Biochemist: The target is a MerR family transcriptional regulator from Chromatiaceae, possibly a single domain of it.

Target sequence: MPESFTNDALVTQPQLKRITGNVSDMTIWRWRRAGLLPEPTNIRGRNYWRARDVHAVLNRLMAQGAMAA

Starting nanobody, numbered sequentially: QVQLVESGGGSVQAGGSLRLSCAASGYTLSNGLVGWFRQAPGKEREGVAALVGGGSIKYYADSVKGRFTVSLDNAKNTVYLQMNSLKPEDTALYYCAAFIEVSDGDDGGRSRWYWGQGTQVTVSA

Predicted starting complex, target first:
Amino acid sequence: MPESFTNDALVTQPQLKRITGNVSDMTIWRWRRAGLLPEPTNIRGRNYWRARDVHAVLNRLMAQGAMAA
Amino acid sequence: QVQLVESGGGSVQAGGSLRLSCAASGYTLSNGLVGWFRQAPGKEREGVAALVGGGSIKYYADSVKGRFTVSLDNAKNTVYLQMNSLKPEDTALYYCAAFIEVSDGDDGGRSRWYWGQGTQVTVSA
């Protein structure tokens, strides 16, 4: 995956929510609890994920869609 | 009410190209995760290609990388799958799908996949 983004680029929680379809903070929490999204790094009270973590969420959602539907 | 309508399927010889379209209503595709799945006879459904945030992040199955391109036309609210260098193993029913949060008001919504009815792609040797 030659991403246009580096795997180490930081994604904020608002950015993650927008990227995943404007999901709620509760959905982010459900994903963390379910192991679909790792625990964030908290920097000065803001949660961050690496771009690789966002790709992992996308991969898991695509696998879920393949099975559930 | 969310609707996804696929078109562009058909028959083509190996090495050919097709472009699938999926027009959405009731949902703005640039706001979320939308993409393509396929199911060949006797096989499990698989994710093919998808994009998030209007194309900021894209997904491709390993079997289609370098041959297929997913893209979005915001003005038409339509997602495309450009399929090049088609192989007989690409023969399948192709589904457009969007992962959409259903709001319930109290603790946020639950997200789920919404599906089109599918369009057939047949690639002959």

Structural biologist: Every structure and outcome here is computed rather than measured.

Biochemist: The first step combines D107K, G108S and G109P in CDR3. What do the original residues touch?

Structural biologist: Asp107 forms a salt bridge with target Arg30 and meets Met26, Gly108 skims the same patch, and Gly109's backbone hydrogen-bonds to Arg30. The set is predicted to be neutral and is not kept. Lys107 loses the salt bridge, but Ser108 gains a hydrogen bond to Arg30, perhaps compensating.

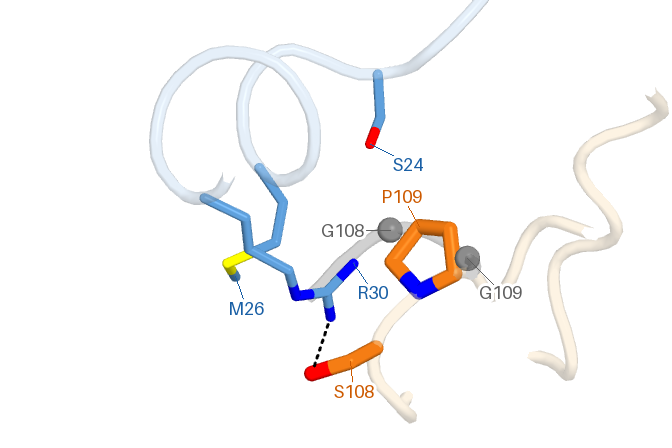
G109P and G108S near target Ser24, Met26 and Arg30, with old side chains gray, new ones orange and target residues blue. Throughout, dashed lines are the polar contacts of just the one model drawn; some don't hold up in repeat predictions, and the text doesn't count them.

Biochemist: What about G108R alone, at that glancing contact?

Structural biologist: Computed binding holds steady, so glycine stays. The arginine only brushes target Arg30, an unlikely partner for another positive charge.

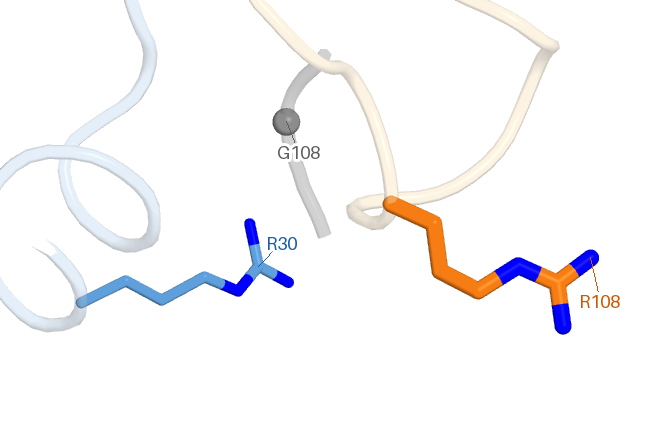
G108R near target Arg30, with the old binder laid onto the new pose.

Biochemist: And W113F in CDR3?

Structural biologist: Trp113 lies against target Leu61, Met62 and Gly65 and hydrogen-bonds to Leu61's backbone. The swap is predicted to be neutral and is dropped. Phenylalanine keeps the Leu61 and Gly65 contacts, so the hydrogen bond looks dispensable.

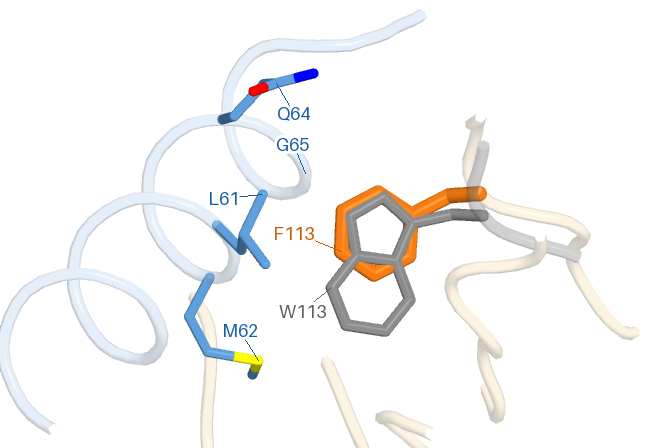
W113F beside target Leu61, Met62, Gln64 and Gly65.

Biochemist: How does S111A fare, in the same loop?

Structural biologist: Ser111 grazes target Val23 and Thr27. Computed binding goes up, making this the current lead. Alanine still only grazes Val23, while binder Arg45 trades its Ala69 contact for a hydrogen bond to target Ala68's backbone. Removing a poorly satisfied hydroxyl may help, but the contacts leave the cause unclear.

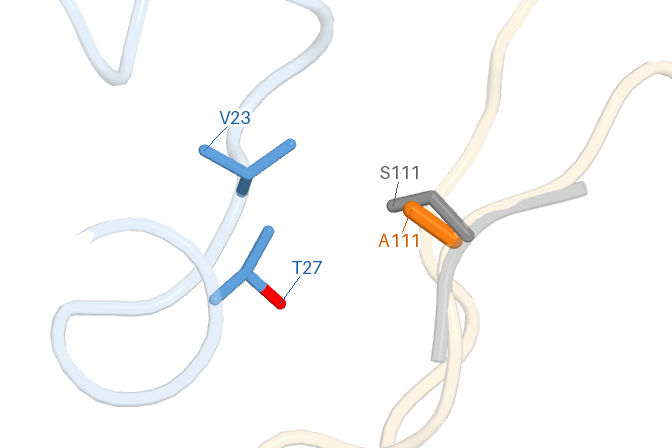
S111A near target Val23 and Thr27.

Biochemist: Next come N31L, S56V and G109L, one in each CDR.

Structural biologist: Asn31 skims the target around Gly21, Ser56 touches Glu3, and Gly109 has its backbone bond to Arg30. Together they are computed to be unfavorable and are discarded. Leu31 remains peripheral, Val56 meets target Phe5, and Leu109 keeps the bond, so no culprit stands out.

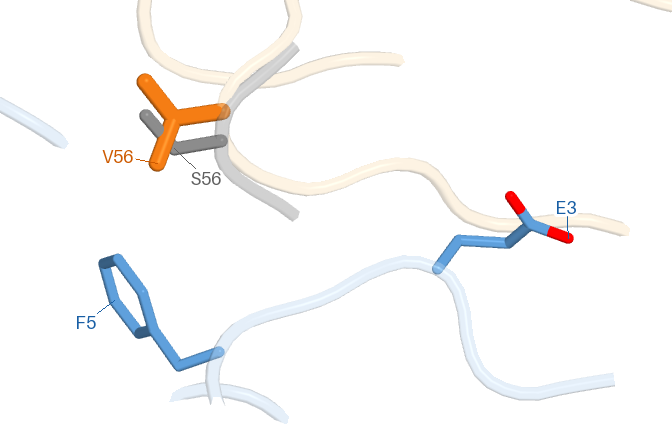
S56V beside target Glu3 and Phe5.

Biochemist: What does L33F do in CDR1?

Structural biologist: Leu33 rests against Leu58 and Leu61 on a target helix. Computed binding goes down sharply, and leucine stays. The ring also reaches Met62, but binder Ile57 loses target Phe5 and Gly109 loses Arg30. In this background, the added bulk may disturb how the loops sit.

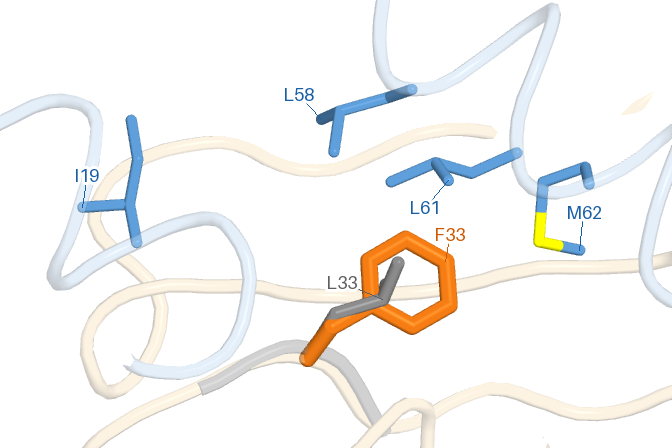
L33F among target Ile19, Leu58, Leu61 and Met62.

Biochemist: And V52A with S56V in CDR2?

Structural biologist: Val52 contacts target Ile19, and Ser56 contacts Glu3. The pair is predicted to be beneficial and joins the current lead. Ala52 retains Ile19, Val56 meets Phe5, and binder Ile57 gains target Ile19 and Leu58. A smaller residue at 52 may let Ile57 settle into that hydrophobic patch, though neither mutation is tested alone.

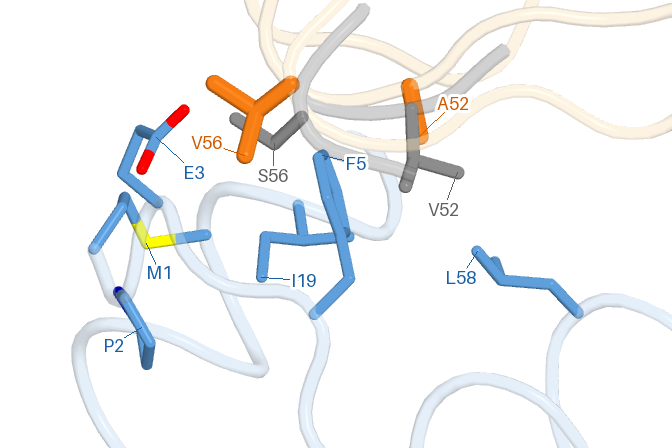
S56V and V52A with target Met1, Pro2, Glu3, Phe5, Ile19 and Leu58.

Biochemist: Then V56I, where valine touches target Phe5?

Structural biologist: Computed binding is essentially unchanged, so valine remains. Isoleucine finds no lasting partner, suggesting that this Phe5 contact contributes little.

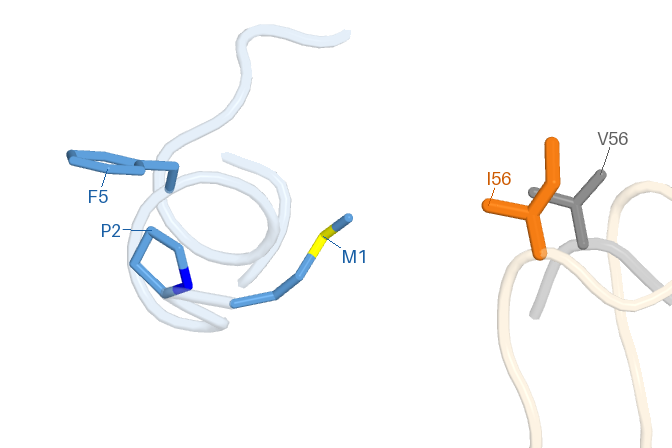
V56I near target Met1, Pro2 and Phe5.

Biochemist: What about V56S, F99Y and G105S together?

Structural biologist: Val56 touches target Phe5, CDR3's Phe99 sits against Trp31 and Leu61, and Gly105 has no steady partner. This step is predicted to be neutral and is set aside. Tyr99 keeps the ring contacts and adds a hydrogen bond to Trp31, without net benefit. Neither serine holds onto the target.

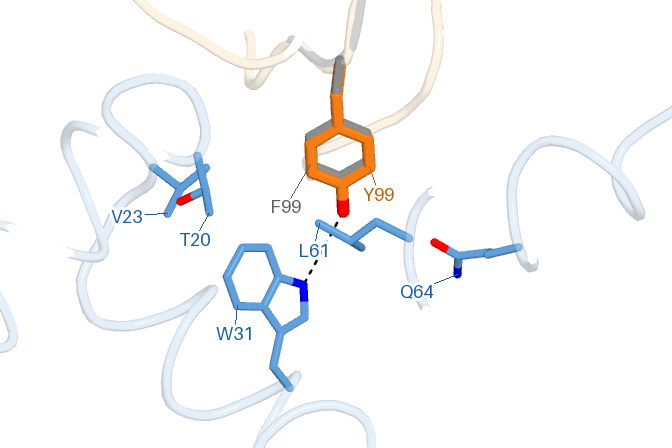
F99Y among target Thr20, Val23, Trp31, Leu61 and Gln64.

Biochemist: And V56S with G108N, at the contacts with target Phe5 and Arg30?

Structural biologist: Computed binding hardly moves, and the current lead stands. Neither replacement makes a stable contact. Tolerating serine at 56 again hints that V52A matters more in the earlier pair.

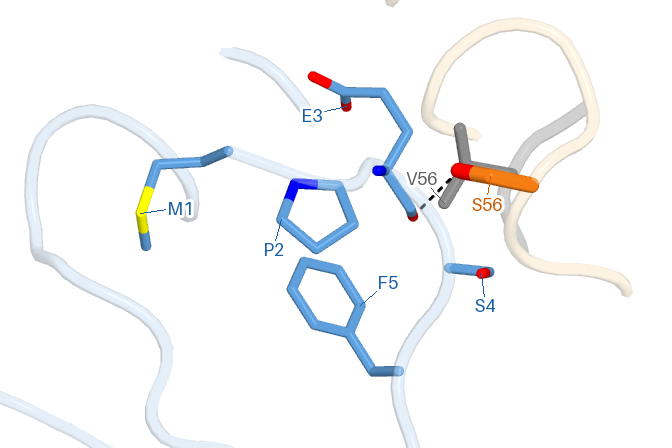
V56S near target Met1, Pro2, Glu3, Ser4 and Phe5.

Biochemist: The next step pairs Y27N and L33N in CDR1.

Structural biologist: Tyr27 brushes target Gly21, while Leu33 covers Leu58 and Leu61. The pair is computed to be strongly unfavorable and is dropped. No reliable complex emerges to supply new contacts. A polar amide probably suits those leucines poorly, but losing Tyr27 could also unsettle the loop.

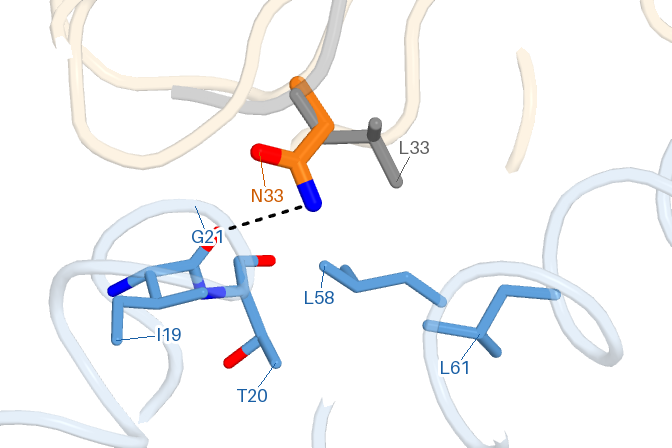
L33N with target Ile19, Thr20, Gly21, Leu58 and Leu61.

Biochemist: What happens with N31L, G32A and L33F?

Structural biologist: Asn31 and Gly32 skim target Arg18, Ile19 and Gly21, and Leu33 has its leucine contacts. Computed binding goes up, and all three enter the current lead. Leu31 forms a backbone hydrogen bond with target Asn22, Ala32 grazes Gly21, and Phe33 spans Leu58, Leu61 and Met62. L33F alone is strongly deleterious in the earlier prediction, so its new neighbors or the altered CDR2 may help accommodate the ring.

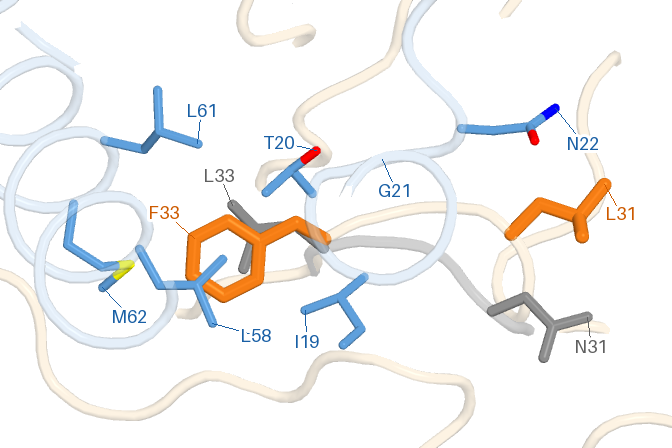
L33F and N31L with target Ile19, Thr20, Gly21, Asn22, Leu58, Leu61 and Met62.

Biochemist: And I100F in CDR3?

Structural biologist: Ile100 makes only slight contact with target Gly21. The mutation is computed to be favorable and is carried forward. The ring lies against Gly21, and binder Glu101 gains a backbone hydrogen bond to that glycine. Lacking a side chain, glycine plausibly offers a flat ring a close approach.

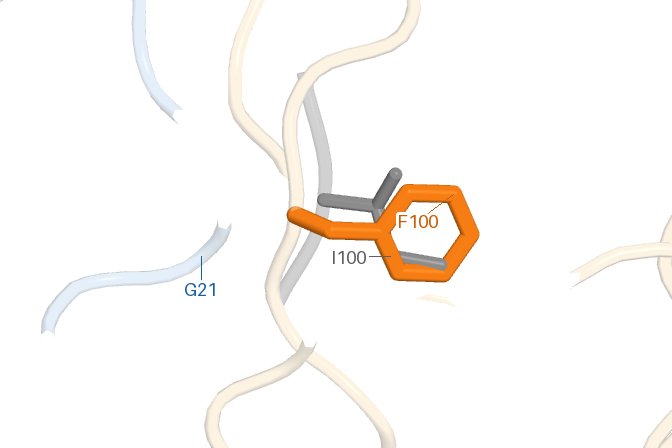
I100F beside target Gly21.

Biochemist: How about Y59F in CDR2?

Structural biologist: Tyr59 hydrogen-bonds to target His55 and leans on Leu58. Removing the hydroxyl is predicted to be neutral, so tyrosine stays. The ring keeps Leu58, which binder Ala52 and Ile57 now also touch, possibly offsetting the lost bond.

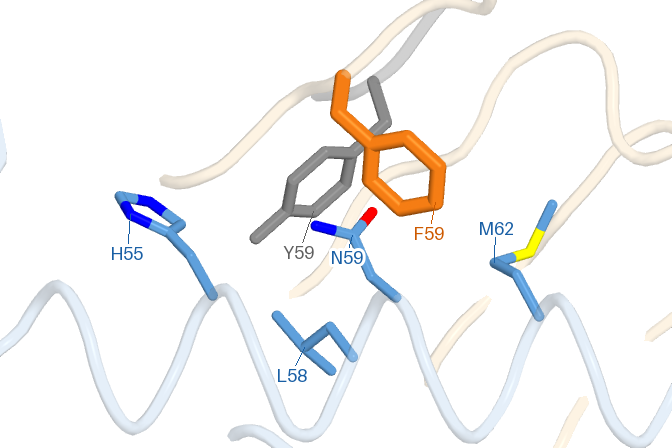
Y59F near target His55, Leu58, Asn59 and Met62.

Biochemist: And F33V, where the ring spans target Leu58, Leu61 and Met62?

Structural biologist: Computed binding stays level, and Phe33 is retained. Valine touches target Thr20 instead, while CDR2's contacts rearrange. The ring is apparently not essential, even in this background.

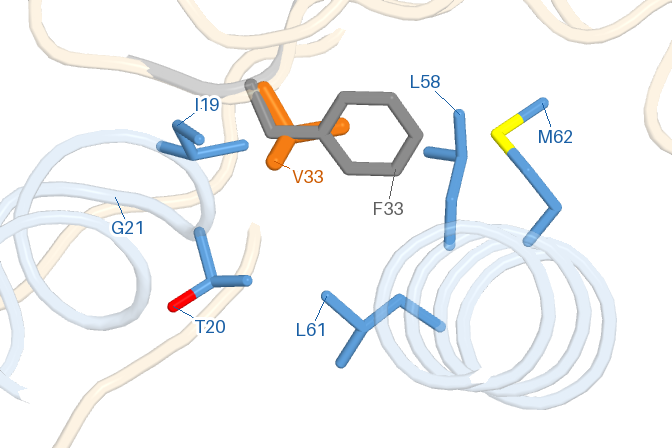
F33V among target Ile19, Thr20, Gly21, Leu58, Leu61 and Met62.

Biochemist: What comes of G53V with F100E?

Structural biologist: CDR2's Gly53 grazes target Ile19, and Phe100 covers Gly21. The combination is predicted to be severely deleterious and is discarded. The model cannot place the binder with confidence. Valine might crowd its loop, or glutamate might be costly where the ring sits; the two cannot be separated.

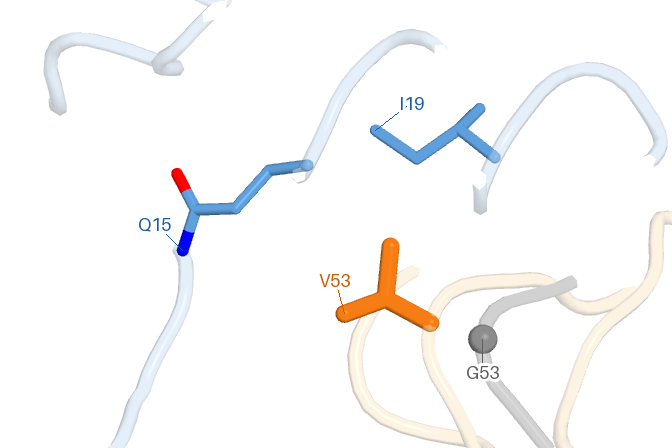
G53V near target Gln15 and Ile19.

Biochemist: Now L31G, Y59M and E101Q.

Structural biologist: Leu31 skims the target around Asn22, Tyr59 meets His55 and Leu58, and Glu101 hydrogen-bonds to Gly21, Ser24 and Thr27. Computed binding is about the same, so none is adopted. Gly31's backbone bonds to Asn22, Met59 touches Leu58 and Asn59, and Gln101 preserves the hydrogen bonds, suggesting that they matter more than the charge.

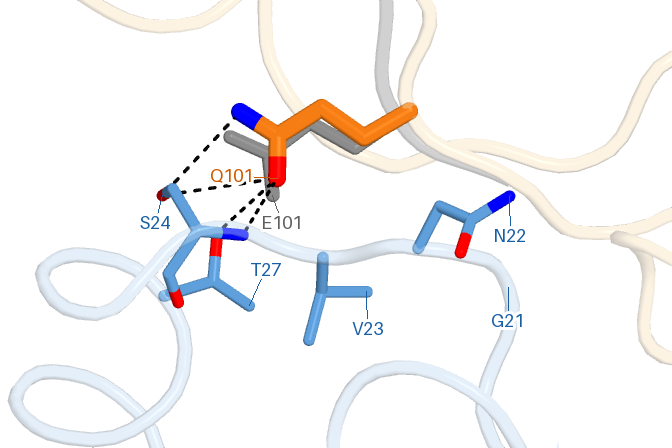
E101Q with target Gly21, Asn22, Val23, Ser24 and Thr27.

Biochemist: And G53S, at the light contact with target Ile19?

Structural biologist: It is predicted to be neutral, and glycine stays. Serine brushes Ile19 just as lightly, so a small side chain seems to fit.

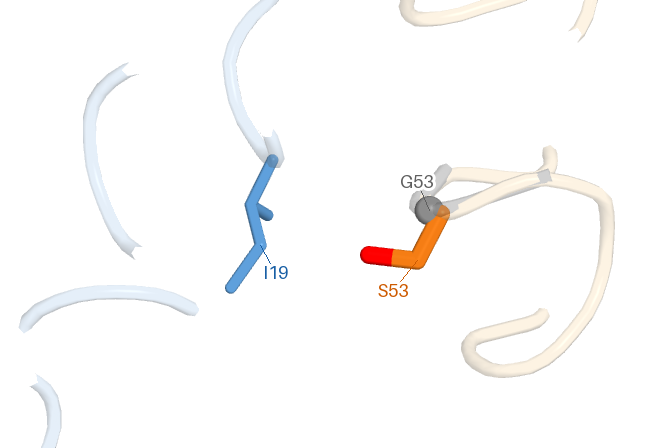
G53S beside target Ile19.

Biochemist: Which design comes out best overall?

Structural biologist: The one carrying N31L, G32A, L33F, V52A, S56V, I100F and S111A. Its computed binding is far above the start's, and its interface is confidently predicted.

Final sequence: QVQLVESGGGSVQAGGSLRLSCAASGYTLSLAFVGWFRQAPGKEREGVAALAGGGVIKYYADSVKGRFTVSLDNAKNTVYLQMNSLKPEDTALYYCAAFFEVSDGDDGGRARWYWGQGTQVTVSA

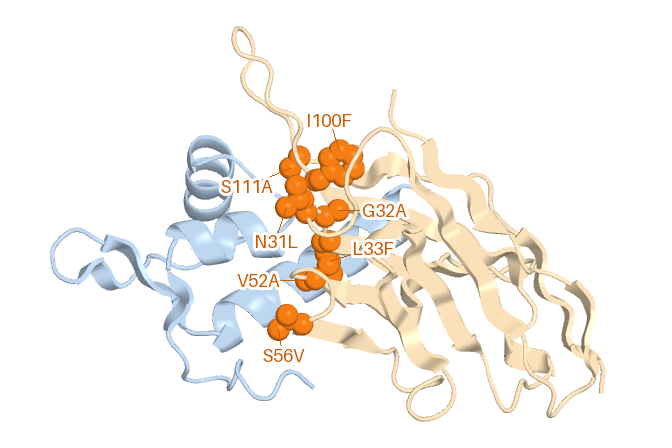
The final complex, with the target pale blue, the binder pale orange and side chains that differ from the start as orange spheres.

Biochemist: What does this target want from a binder?

Structural biologist: The predictions favor hydrophobic cover for the target helix from Leu58 to Ala66. Binder Phe33, Tyr59, Phe99 and Trp113 supply it, along with Ala50 and the unvaried framework residues Phe37, Arg45 and Trp115. Phenylalanine also serves at 59 and 113, and valine at 33. Near target Phe5 and Ile19, they favor Ile57 with small residues at 52 and 53.

Along the target's Gly21 to Ser24 loop, they favor an aromatic ring at binder position 100, a hydrogen-bonding glutamate or glutamine at 101, and alanine over serine at 111. Positions 56 and 108 look permissive. They argue against enlarging residue 33 without regard to its surroundings, and against polar replacements at 27 and 33 together, or valine at 53 combined with a charge at 100.